# Shaping an antibody interface against ribosomal protein uL22

The starting design is an antibody Fv modelled against the large ribosomal subunit protein uL22 from Elusimicrobiota. All structures and binding effects described here come from computed models of the complex and assessments of their interfaces, not from measurement.

Target sequence: MEAKATAKFVRYTPRKVNQVLALIRNKKVEKTLEILSFLPKSTAVLVKKVLKSATANAGKFEDYSGLKVKEAWVGNGPILKRIRAGSKGRSMPIKKRTVHLTIIVTDASTYLRKK

Starting design: VH: QVQLPESGPRLVKPSETLSLTCSVSGESIDDDQYYWTWIRQHPGKGLEWIGNIYANGVTDYSPSLKTRLTISIDTSKNQFYLRLNSATAADTAVYYCARLLFIWDSGTIKGVAMDVWGQGTTVTVSS VL: DIVMTQSPLSLPVTPGEPASISCRSSQSLLDSDGNNLLDWYLQKPGQSPQLLIYLASERASGVPDRFSGSGSGTYFTLKISRVEAEDVGVYYCMQSEDLPLTFGQGTKVEIK

Here is the predicted structure of the unmutated complex.
């Protein structure tokens, strides 16, 4: 069946996260973990963590057979608004975007059981 | 070309164990695209699903047979097996192995279908 | 268990004429995504069963387009637009919505 994990308030832009997600969609989880382990990007560490959480929610901890990445996406999180003193003694607003990362995996080995 | 020949004793005495082997050729049984399935057909009757096994050993069994039934897999021999304990005359049938294909749409399974069948082997349970 | 009921159980046909077989299930075969988990199999005389139709309406590889499947939920139909002599045998519907997997009783198609 399906299992899901979400990391909220991710401190990367959607573009940076999507670069990694494009590499993992519709792939076997075992292959995906291999790819993520060798990417020299900090976002790959986050994606790997969320993927492992999704597999754990499927009841799979070390045996990823039958698992495939179904969906992986970023959604907009809240905009973090901060105030900062300017050089003229005036406040300067700063906006910082956040994202939520969601990964869903499918477990073929138990497909018939959850109907 | 994928083939699923069934083999085993054609005559089994009552109370003994019915044991069959399905030998998969033309592909690896250690494959995430399929369940490996046993089905039987009683003389002059229709088809009855017995059970299936996934390459990692996860099984589903027919409830009517579950207490007597073991399905196992040996990926190194490219074979999967049926054992049915305490055989009776009611177990007389043609036994088929079949490949149960997952039908994927990207990362979602839409369904399953038995796309390849063995030729069948007749097992008679009689004194 | 989901009971699959076929009609008719015996279907004599004349070559070149259409044929139709129905299959009714005791429960809906729609999954949560709207897929109909219903297959059709043909067992020709002296042979193993072979897949004809899956997901109610999809033809398996190599199956002629004179075979078509339709229906949804609890009622399904297999149609042969122009029966040929090679189409004789026993047709089975099968559901995979819920365990155990169950087949209909079979419909024997034979030439008059």

Numbering is sequential along each chain, and antibody residues are marked heavy or light.

The heavy chain supplies most of the interface. In CDR-H3, heavy Trp104 and Ile109 lie against a patch formed by target Lys68, Thr106, Ala108 and Tyr111. Heavy Tyr35 and Tyr54 flank target Ser109, while heavy Asp32 and Asp60 form salt bridges with target Lys28 and Arg113, respectively. Light Glu97 and Leu99 meet the target's C-terminal tail.

## 1. Heavy positions 58 and 102

The first variant changes heavy valine 58 to proline and heavy phenylalanine 102 to leucine. The valine rests against target Ser109, and the phenylalanine against target Ala108 and Tyr111.

The pair is predicted to boost binding, and this variant becomes the parent. Proline keeps the contact with target Ser109, while leucine retains target Tyr111. Heavy Ser106 and Val112 gain packing with target Asn26 and Leu112, respectively, though heavy Asp32 fits less closely against target Lys28. Proline may stiffen CDR-H2, or leucine may let CDR-H3 settle, but their effects cannot be separated.

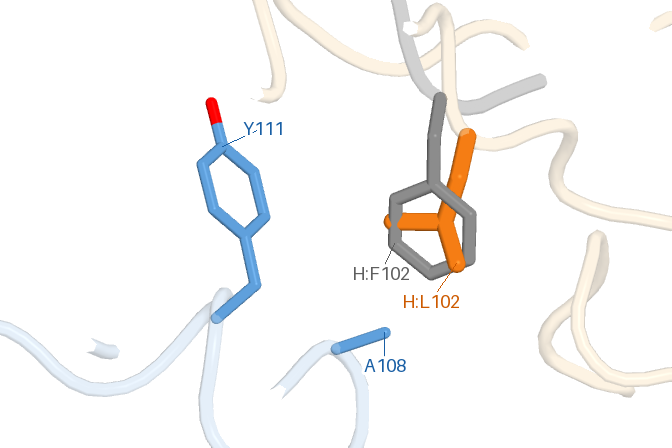
Heavy phenylalanine 102 to leucine, with the old side chain gray, the new one orange, and target Ala108 and Tyr111 blue. Each close-up shows one of several predicted models, with close polar atoms joined by dashes; the discussion ignores those that don't recur across predictions.

## 2. Heavy positions 32 and 110

Next come heavy aspartate 32 to threonine and heavy lysine 110 to glycine. The aspartate pairs with target Lys28, whereas the lysine only grazes target Tyr111.

The combination is predicted to be severely damaging, and no reliable binding arrangement emerges. Threonine cannot form the salt bridge, and glycine may loosen CDR-H3, so either could be responsible.

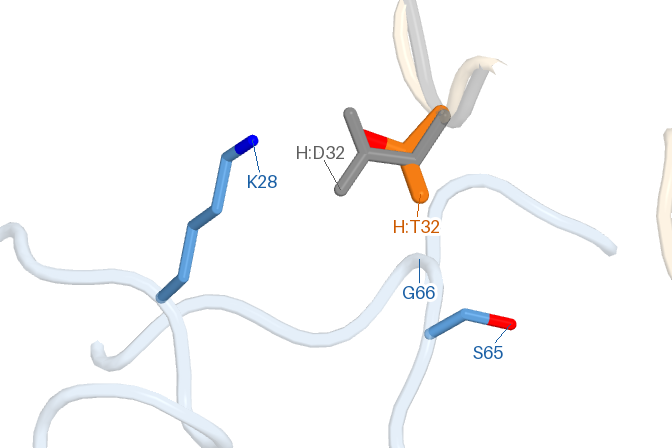
Heavy aspartate 32 to threonine, overlaid on the parent's pose near target Lys28, Ser65 and Gly66.

## 3. Heavy position 106

Heavy serine 106 to glycine alters a residue that sits against target Asn26 and hydrogen-bonds through its backbone to target Lys68.

This mutation is predicted to be advantageous and is carried forward. Glycine only brushes those two residues, so the contacts do not explain the gain. Its backbone freedom may ease the turn in CDR-H3.

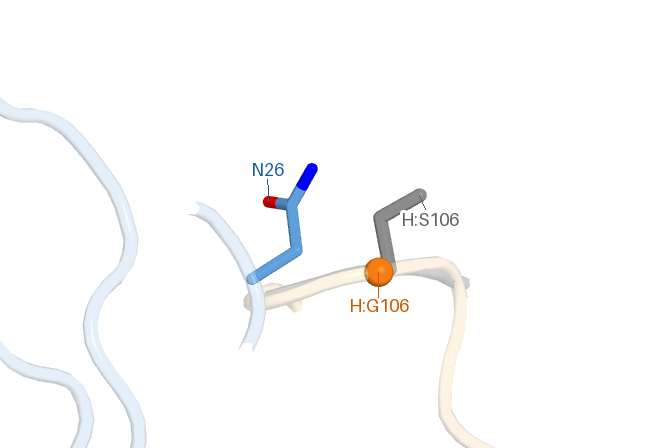
Heavy serine 106 to glycine beside target Asn26.

## 4. Heavy positions 35, 54, 106 and 110

Four heavy mutations come together: tyrosine 35 to alanine, tyrosine 54 to threonine, glycine 106 to glutamine and lysine 110 to leucine. Heavy Tyr35 hydrogen-bonds to the target backbone at Ala108, Ser109 and Tyr111, and heavy Tyr54 covers target Gly66, Ala108 and Ser109. The other two make marginal contact.

The set is predicted to diminish binding sharply, leaving the antibody's placement uncertain. Removing two rings and their contacts from the centre of the interface is a plausible cause.

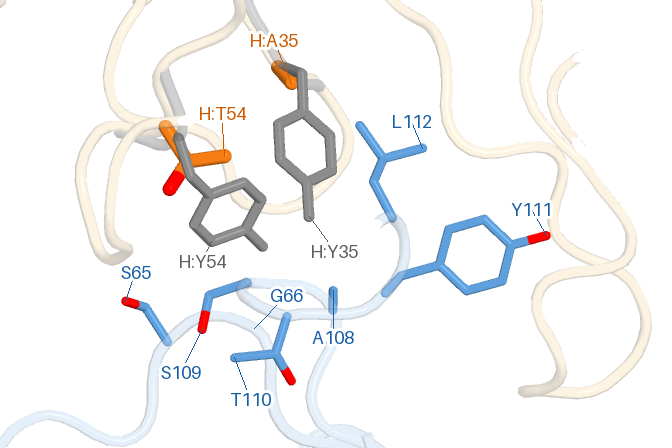
Heavy tyrosine 35 to alanine and tyrosine 54 to threonine, overlaid on the parent's pose near target Gly66 and Ala108 through Leu112.

## 5. Heavy positions 54 and 58

Heavy tyrosine 54 to aspartate accompanies heavy proline 58 to phenylalanine. Both parent residues contact target Ser109.

The variant is predicted to be very harmful, with no dependable model of the complex. Aspartate may bury a charge against an uncharged patch, and phenylalanine may crowd the same region.

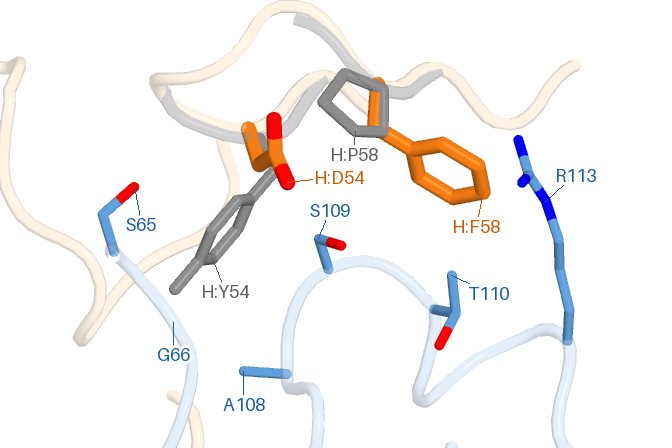
Heavy tyrosine 54 to aspartate and proline 58 to phenylalanine, overlaid on the parent's pose near target Gly66, Ser109 and Arg113.

## 6. Heavy positions 54 and 60

Here heavy tyrosine 54 to methionine joins heavy aspartate 60 to glycine. The tyrosine spans target Gly66, Ala108 and Ser109, and the aspartate pairs with target Arg113.

These changes are predicted to diminish binding, so the parent stays. Methionine still reaches target Ala108 and Ser109, suggesting that a long nonpolar side chain partly replaces the ring. However, the salt bridge disappears, as do hydrogen bonds from heavy Asn56 to target Ser65 and from the heavy Thr59 backbone to target Arg113. New contacts from heavy Asp32 and Tyr35 apparently do not compensate.

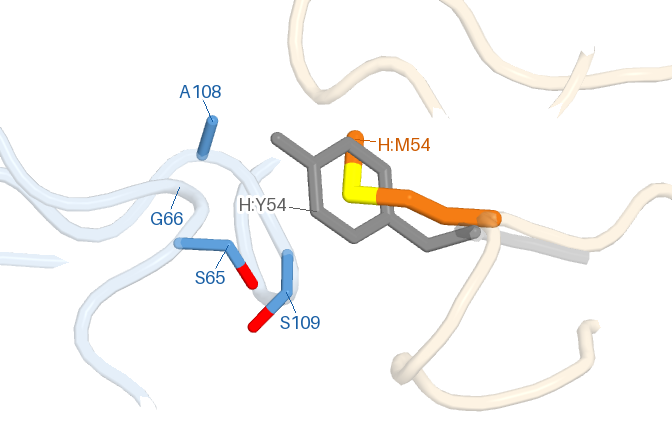
Heavy tyrosine 54 to methionine with target Ser65, Gly66, Ala108 and Ser109.

## 7. Heavy positions 54 and 59

This variant combines heavy tyrosine 54 to histidine with heavy threonine 59 to leucine. The tyrosine lies beside target Ser109, while the threonine's backbone bonds to target Arg113.

Together they are predicted to be highly damaging, and the docking becomes unreliable. Leucine could in principle keep a backbone bond, which casts suspicion on histidine, but the pair cannot settle the question.

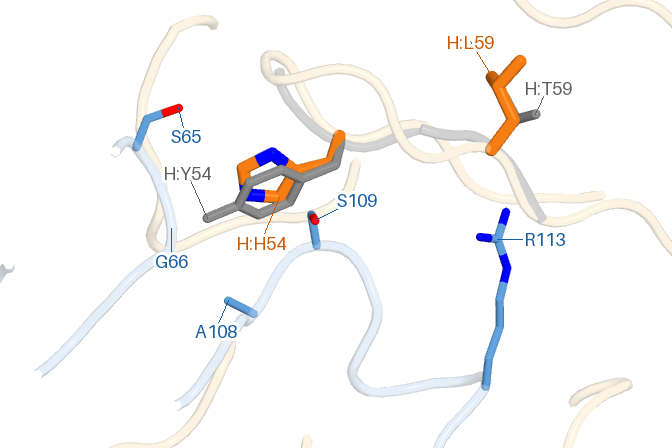
Heavy tyrosine 54 to histidine and threonine 59 to leucine, overlaid on the parent's pose near target Gly66, Ser109 and Arg113.

## 8. Heavy position 104

Heavy tryptophan 104 to glutamine replaces a ring lying across target Lys68, Thr106 and Ala108.

On its own, this is predicted to diminish binding greatly. Glutamine hydrogen-bonds to target Lys68, but the ring's packing is gone, and heavy Gly107 and Ile109 both lose their hold on target Thr106. The broad indole probably both covers the target's strands and braces CDR-H3, roles that a polar contact does not fill.

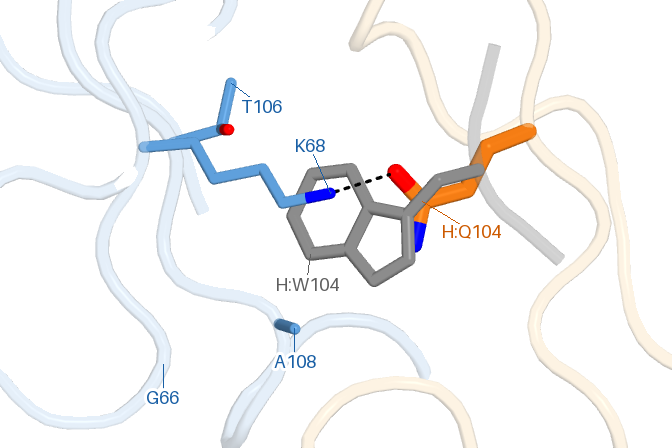
Heavy tryptophan 104 to glutamine with target Gly66, Lys68, Thr106 and Ala108.

## 9. Heavy positions 102, 106 and 107, and light position 97

The mutations are heavy leucine 102 to glutamine, heavy glycine 106 to arginine, heavy glycine 107 to arginine and light glutamate 97 to glycine. The leucine contacts target Tyr111, both glycines lie near target Asn26, and the glutamate engages target Lys114 and Lys115.

This combination is predicted to be severely harmful and yields no trustworthy complex. Adding arginines while removing an acid probably suits this lysine-rich surface poorly, and crowding may also contribute.

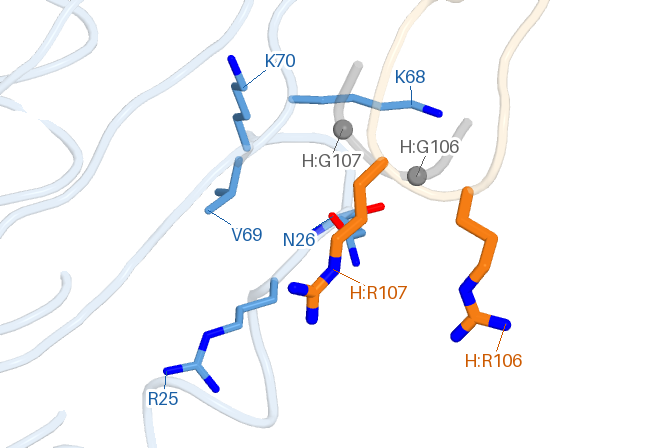
Heavy glycine 106 to arginine and glycine 107 to arginine, overlaid on the parent's pose near target Arg25, Asn26, Lys68 and Lys70.

## 10. Heavy position 107

Heavy glycine 107 to leucine changes a residue whose backbone hydrogen-bonds to target Asn26 and Thr106.

The mutation is predicted to be strongly damaging, with no well-defined binding mode. Those bonds likely require a close approach or a backbone shape that a bulky side chain prevents, which would also apply to the earlier arginine.

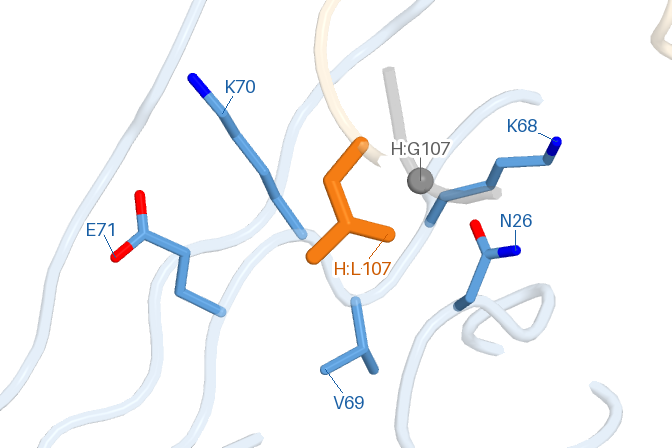
Heavy glycine 107 to leucine near target Asn26 and Lys68 through Glu71.

## 11. Heavy position 54

Heavy tyrosine 54 to histidine now appears alone, at the patch formed by target Gly66, Ala108 and Ser109.

It is predicted to diminish binding drastically, and the antibody cannot be placed with confidence. Histidine is therefore enough to account for variant 7. A smaller, more polar ring seems unable to supply the packing this patch needs.

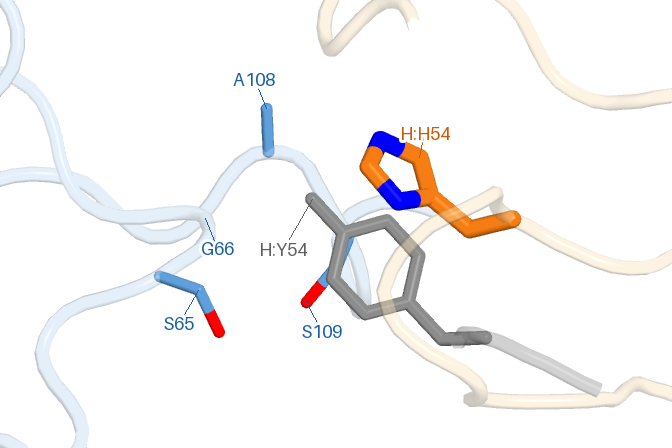
Heavy tyrosine 54 to histidine with target Ser65, Gly66, Ala108 and Ser109.

## 12. Heavy positions 60 and 110, and light positions 97 and 101

Heavy aspartate 60 to glutamine and heavy lysine 110 to arginine accompany light glutamate 97 to aspartate and light leucine 101 to methionine. The parent's acids form salt bridges with target Arg113 and Lys115, respectively. The lysine skims target Tyr111, and the leucine has no consistent target contact.

The set is predicted to be helpful, giving a new parent. Light Asp97 keeps the salt bridge and makes a backbone hydrogen bond to target Lys115. Light Asp98 bonds to that residue's backbone, and light Leu99 gains packing against target Arg113 and Lys114.

Meanwhile, heavy positions 59 and 60 lose their bonds to target Arg113, and heavy Tyr35 and Leu102 loosen from target Tyr111. Closer engagement of the tail by CDR-L3 may outweigh these losses, although no single mutation can be credited.

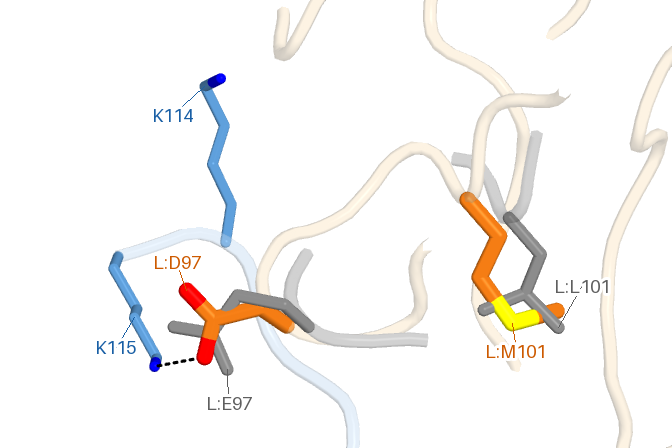
Light glutamate 97 to aspartate and leucine 101 to methionine, with target Lys114 and Lys115.

## 13. Heavy positions 58, 60 and 102, and light position 97

Four residues return to their starting identities: heavy proline 58 to valine, heavy glutamine 60 to aspartate, heavy leucine 102 to phenylalanine and light aspartate 97 to glutamate. The proline contacts target Ser109 and light Asp97 holds target Lys115, while the other two make only glancing contact.

The reversal is predicted to be very damaging. The salt bridge to target Arg113 returns, as does ring packing against target Ala108 and Tyr111. Yet light positions 97 and 98 release target Lys115, and heavy Val112 loses target Leu112. This suggests that holding the end of the tail matters more than the recovered contacts.

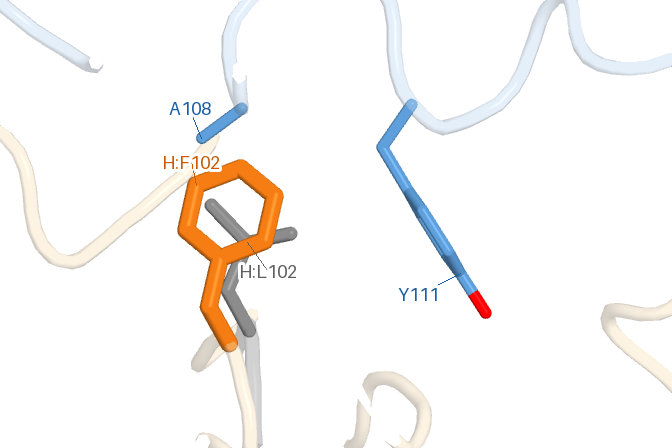
Heavy leucine 102 to phenylalanine with target Ala108 and Tyr111.

## 14. Heavy positions 54, 106 and 109, and light position 96

This variant carries heavy tyrosine 54 to asparagine, heavy glycine 106 to isoleucine, heavy isoleucine 109 to tyrosine and light serine 96 to arginine. Heavy Tyr54 and Ile109 both press against target Ala108 and its neighbours, whereas the glycine and serine scarcely reach the target.

The changes are predicted to diminish binding steeply, and no credible arrangement results. Losing heavy Tyr54 may suffice, though added bulk at the other sites could contribute.

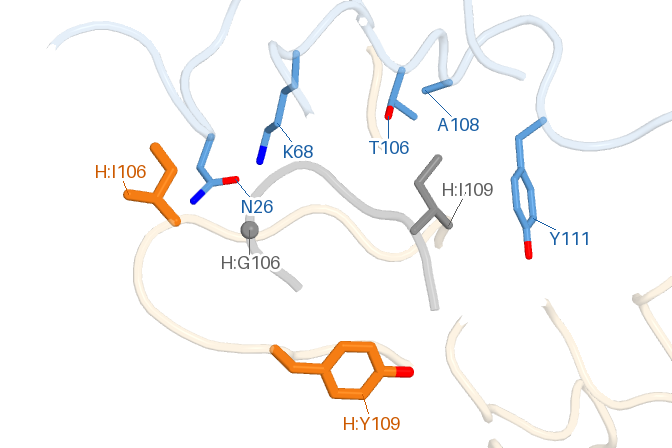
Heavy isoleucine 109 to tyrosine and glycine 106 to isoleucine, overlaid on the parent's pose near target Asn26, Thr106 and Tyr111.

## 15. Heavy position 35 and light position 99

Heavy tyrosine 35 to valine is paired with light leucine 99 to isoleucine. The tyrosine bonds to the backbone of target Ala108 and Ser109. The leucine lies along target Leu112 through Lys114, sharing a backbone hydrogen bond with target Arg113.

The pair is predicted to be highly harmful, leaving the complex unresolved. Valine lacks tyrosine's reach and hydroxyl, and isoleucine's branching near the backbone might disturb the tail.

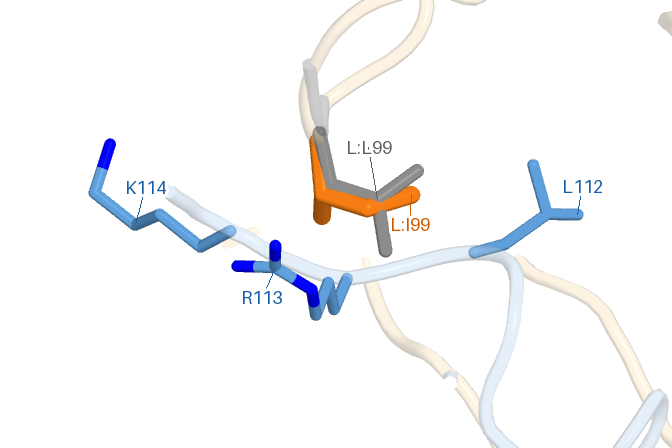
Light leucine 99 to isoleucine, overlaid on the parent's pose beside target Leu112, Arg113 and Lys114.

## 16. Heavy position 100

Heavy leucine 100 to tyrosine alters a residue in faint contact with target Leu112.

This is predicted to be severely damaging, and the model finds no convincing fit. So faint a contact explains little. The larger ring may instead distort the base of CDR-H3 or crowd the target's tail.

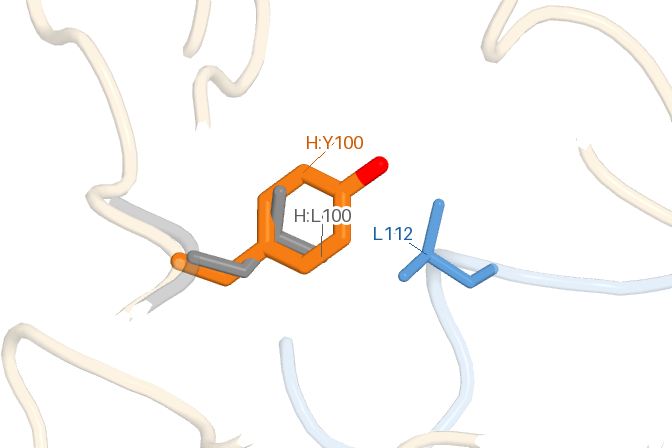
Heavy leucine 100 to tyrosine, overlaid on the parent's pose beside target Leu112.

## 17. Light position 98

Light aspartate 98 to tryptophan replaces a residue that rests against target Lys115 and hydrogen-bonds to its backbone.

The mutation is predicted to be harmful and is not kept. Tryptophan still contacts the lysine, but the hydrogen bond is lost, as is packing between light Leu99 and target Lys114. A small acid probably suits this basic tail better than a large ring.

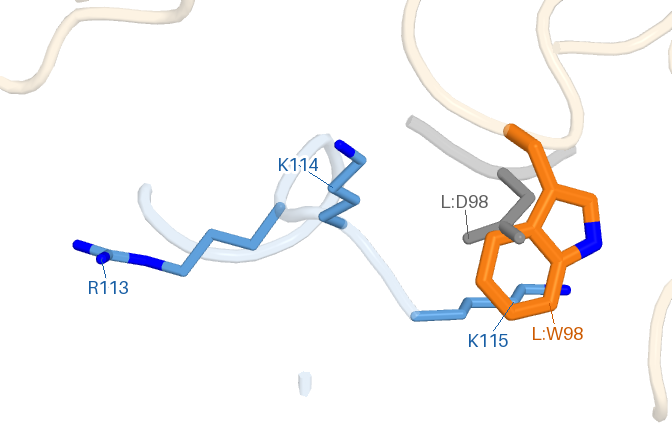
Light aspartate 98 to tryptophan with target Arg113, Lys114 and Lys115.

## The resulting design

Variant 12 is the best overall. It carries heavy Pro58, Gln60, Leu102, Gly106 and Arg110, with light Asp97 and Met101. Together these are predicted to boost binding greatly over the start, although confidence in the modelled interface is only moderate.

Final design: VH: QVQLPESGPRLVKPSETLSLTCSVSGESIDDDQYYWTWIRQHPGKGLEWIGNIYANGPTQYSPSLKTRLTISIDTSKNQFYLRLNSATAADTAVYYCARLLLIWDGGTIRGVAMDVWGQGTTVTVSS VL: DIVMTQSPLSLPVTPGEPASISCRSSQSLLDSDGNNLLDWYLQKPGQSPQLLIYLASERASGVPDRFSGSGSGTYFTLKISRVEAEDVGVYYCMQSDDLPMTFGQGTKVEIK

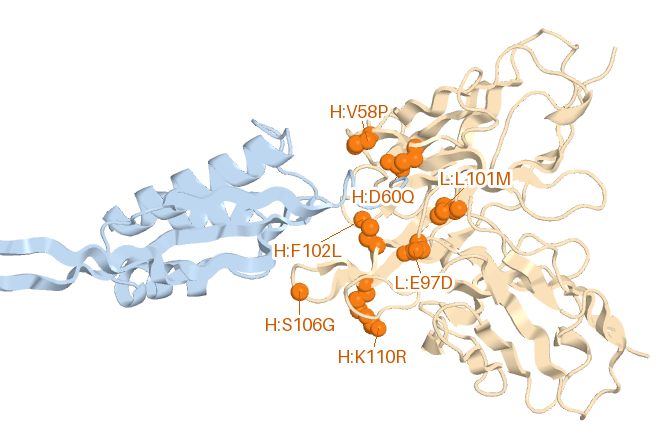
The whole final complex, with the target pale blue, the binder pale orange and side chains that differ from the start as orange spheres.

## What this target wants from a binder

The predictions favor an aromatic core: heavy Tyr54 over target Gly66, Ala108 and Ser109, and heavy Trp104 across target Lys68 and Thr106. Single mutations support both. Heavy Tyr35 adds hydrogen bonds to the target backbone, though it is only ever changed alongside other residues. Nonpolar heavy Ile109 and Val112 complete the packing around target Tyr111.

The models also favor glycine at heavy positions 106 and 107, where the loop approaches target Asn26. Acids meet the target's lysines, with heavy Asp32 at target Lys28 and light Asp97 and Asp98 at target Lys115, while light Leu99 lines the tail. The salt bridge to target Arg113 appears dispensable when CDR-L3 holds the tail in this way.

The predictions argue against smaller or more polar replacements in the aromatic core, bulky side chains at heavy position 107, and large rings at heavy position 100 or light position 98.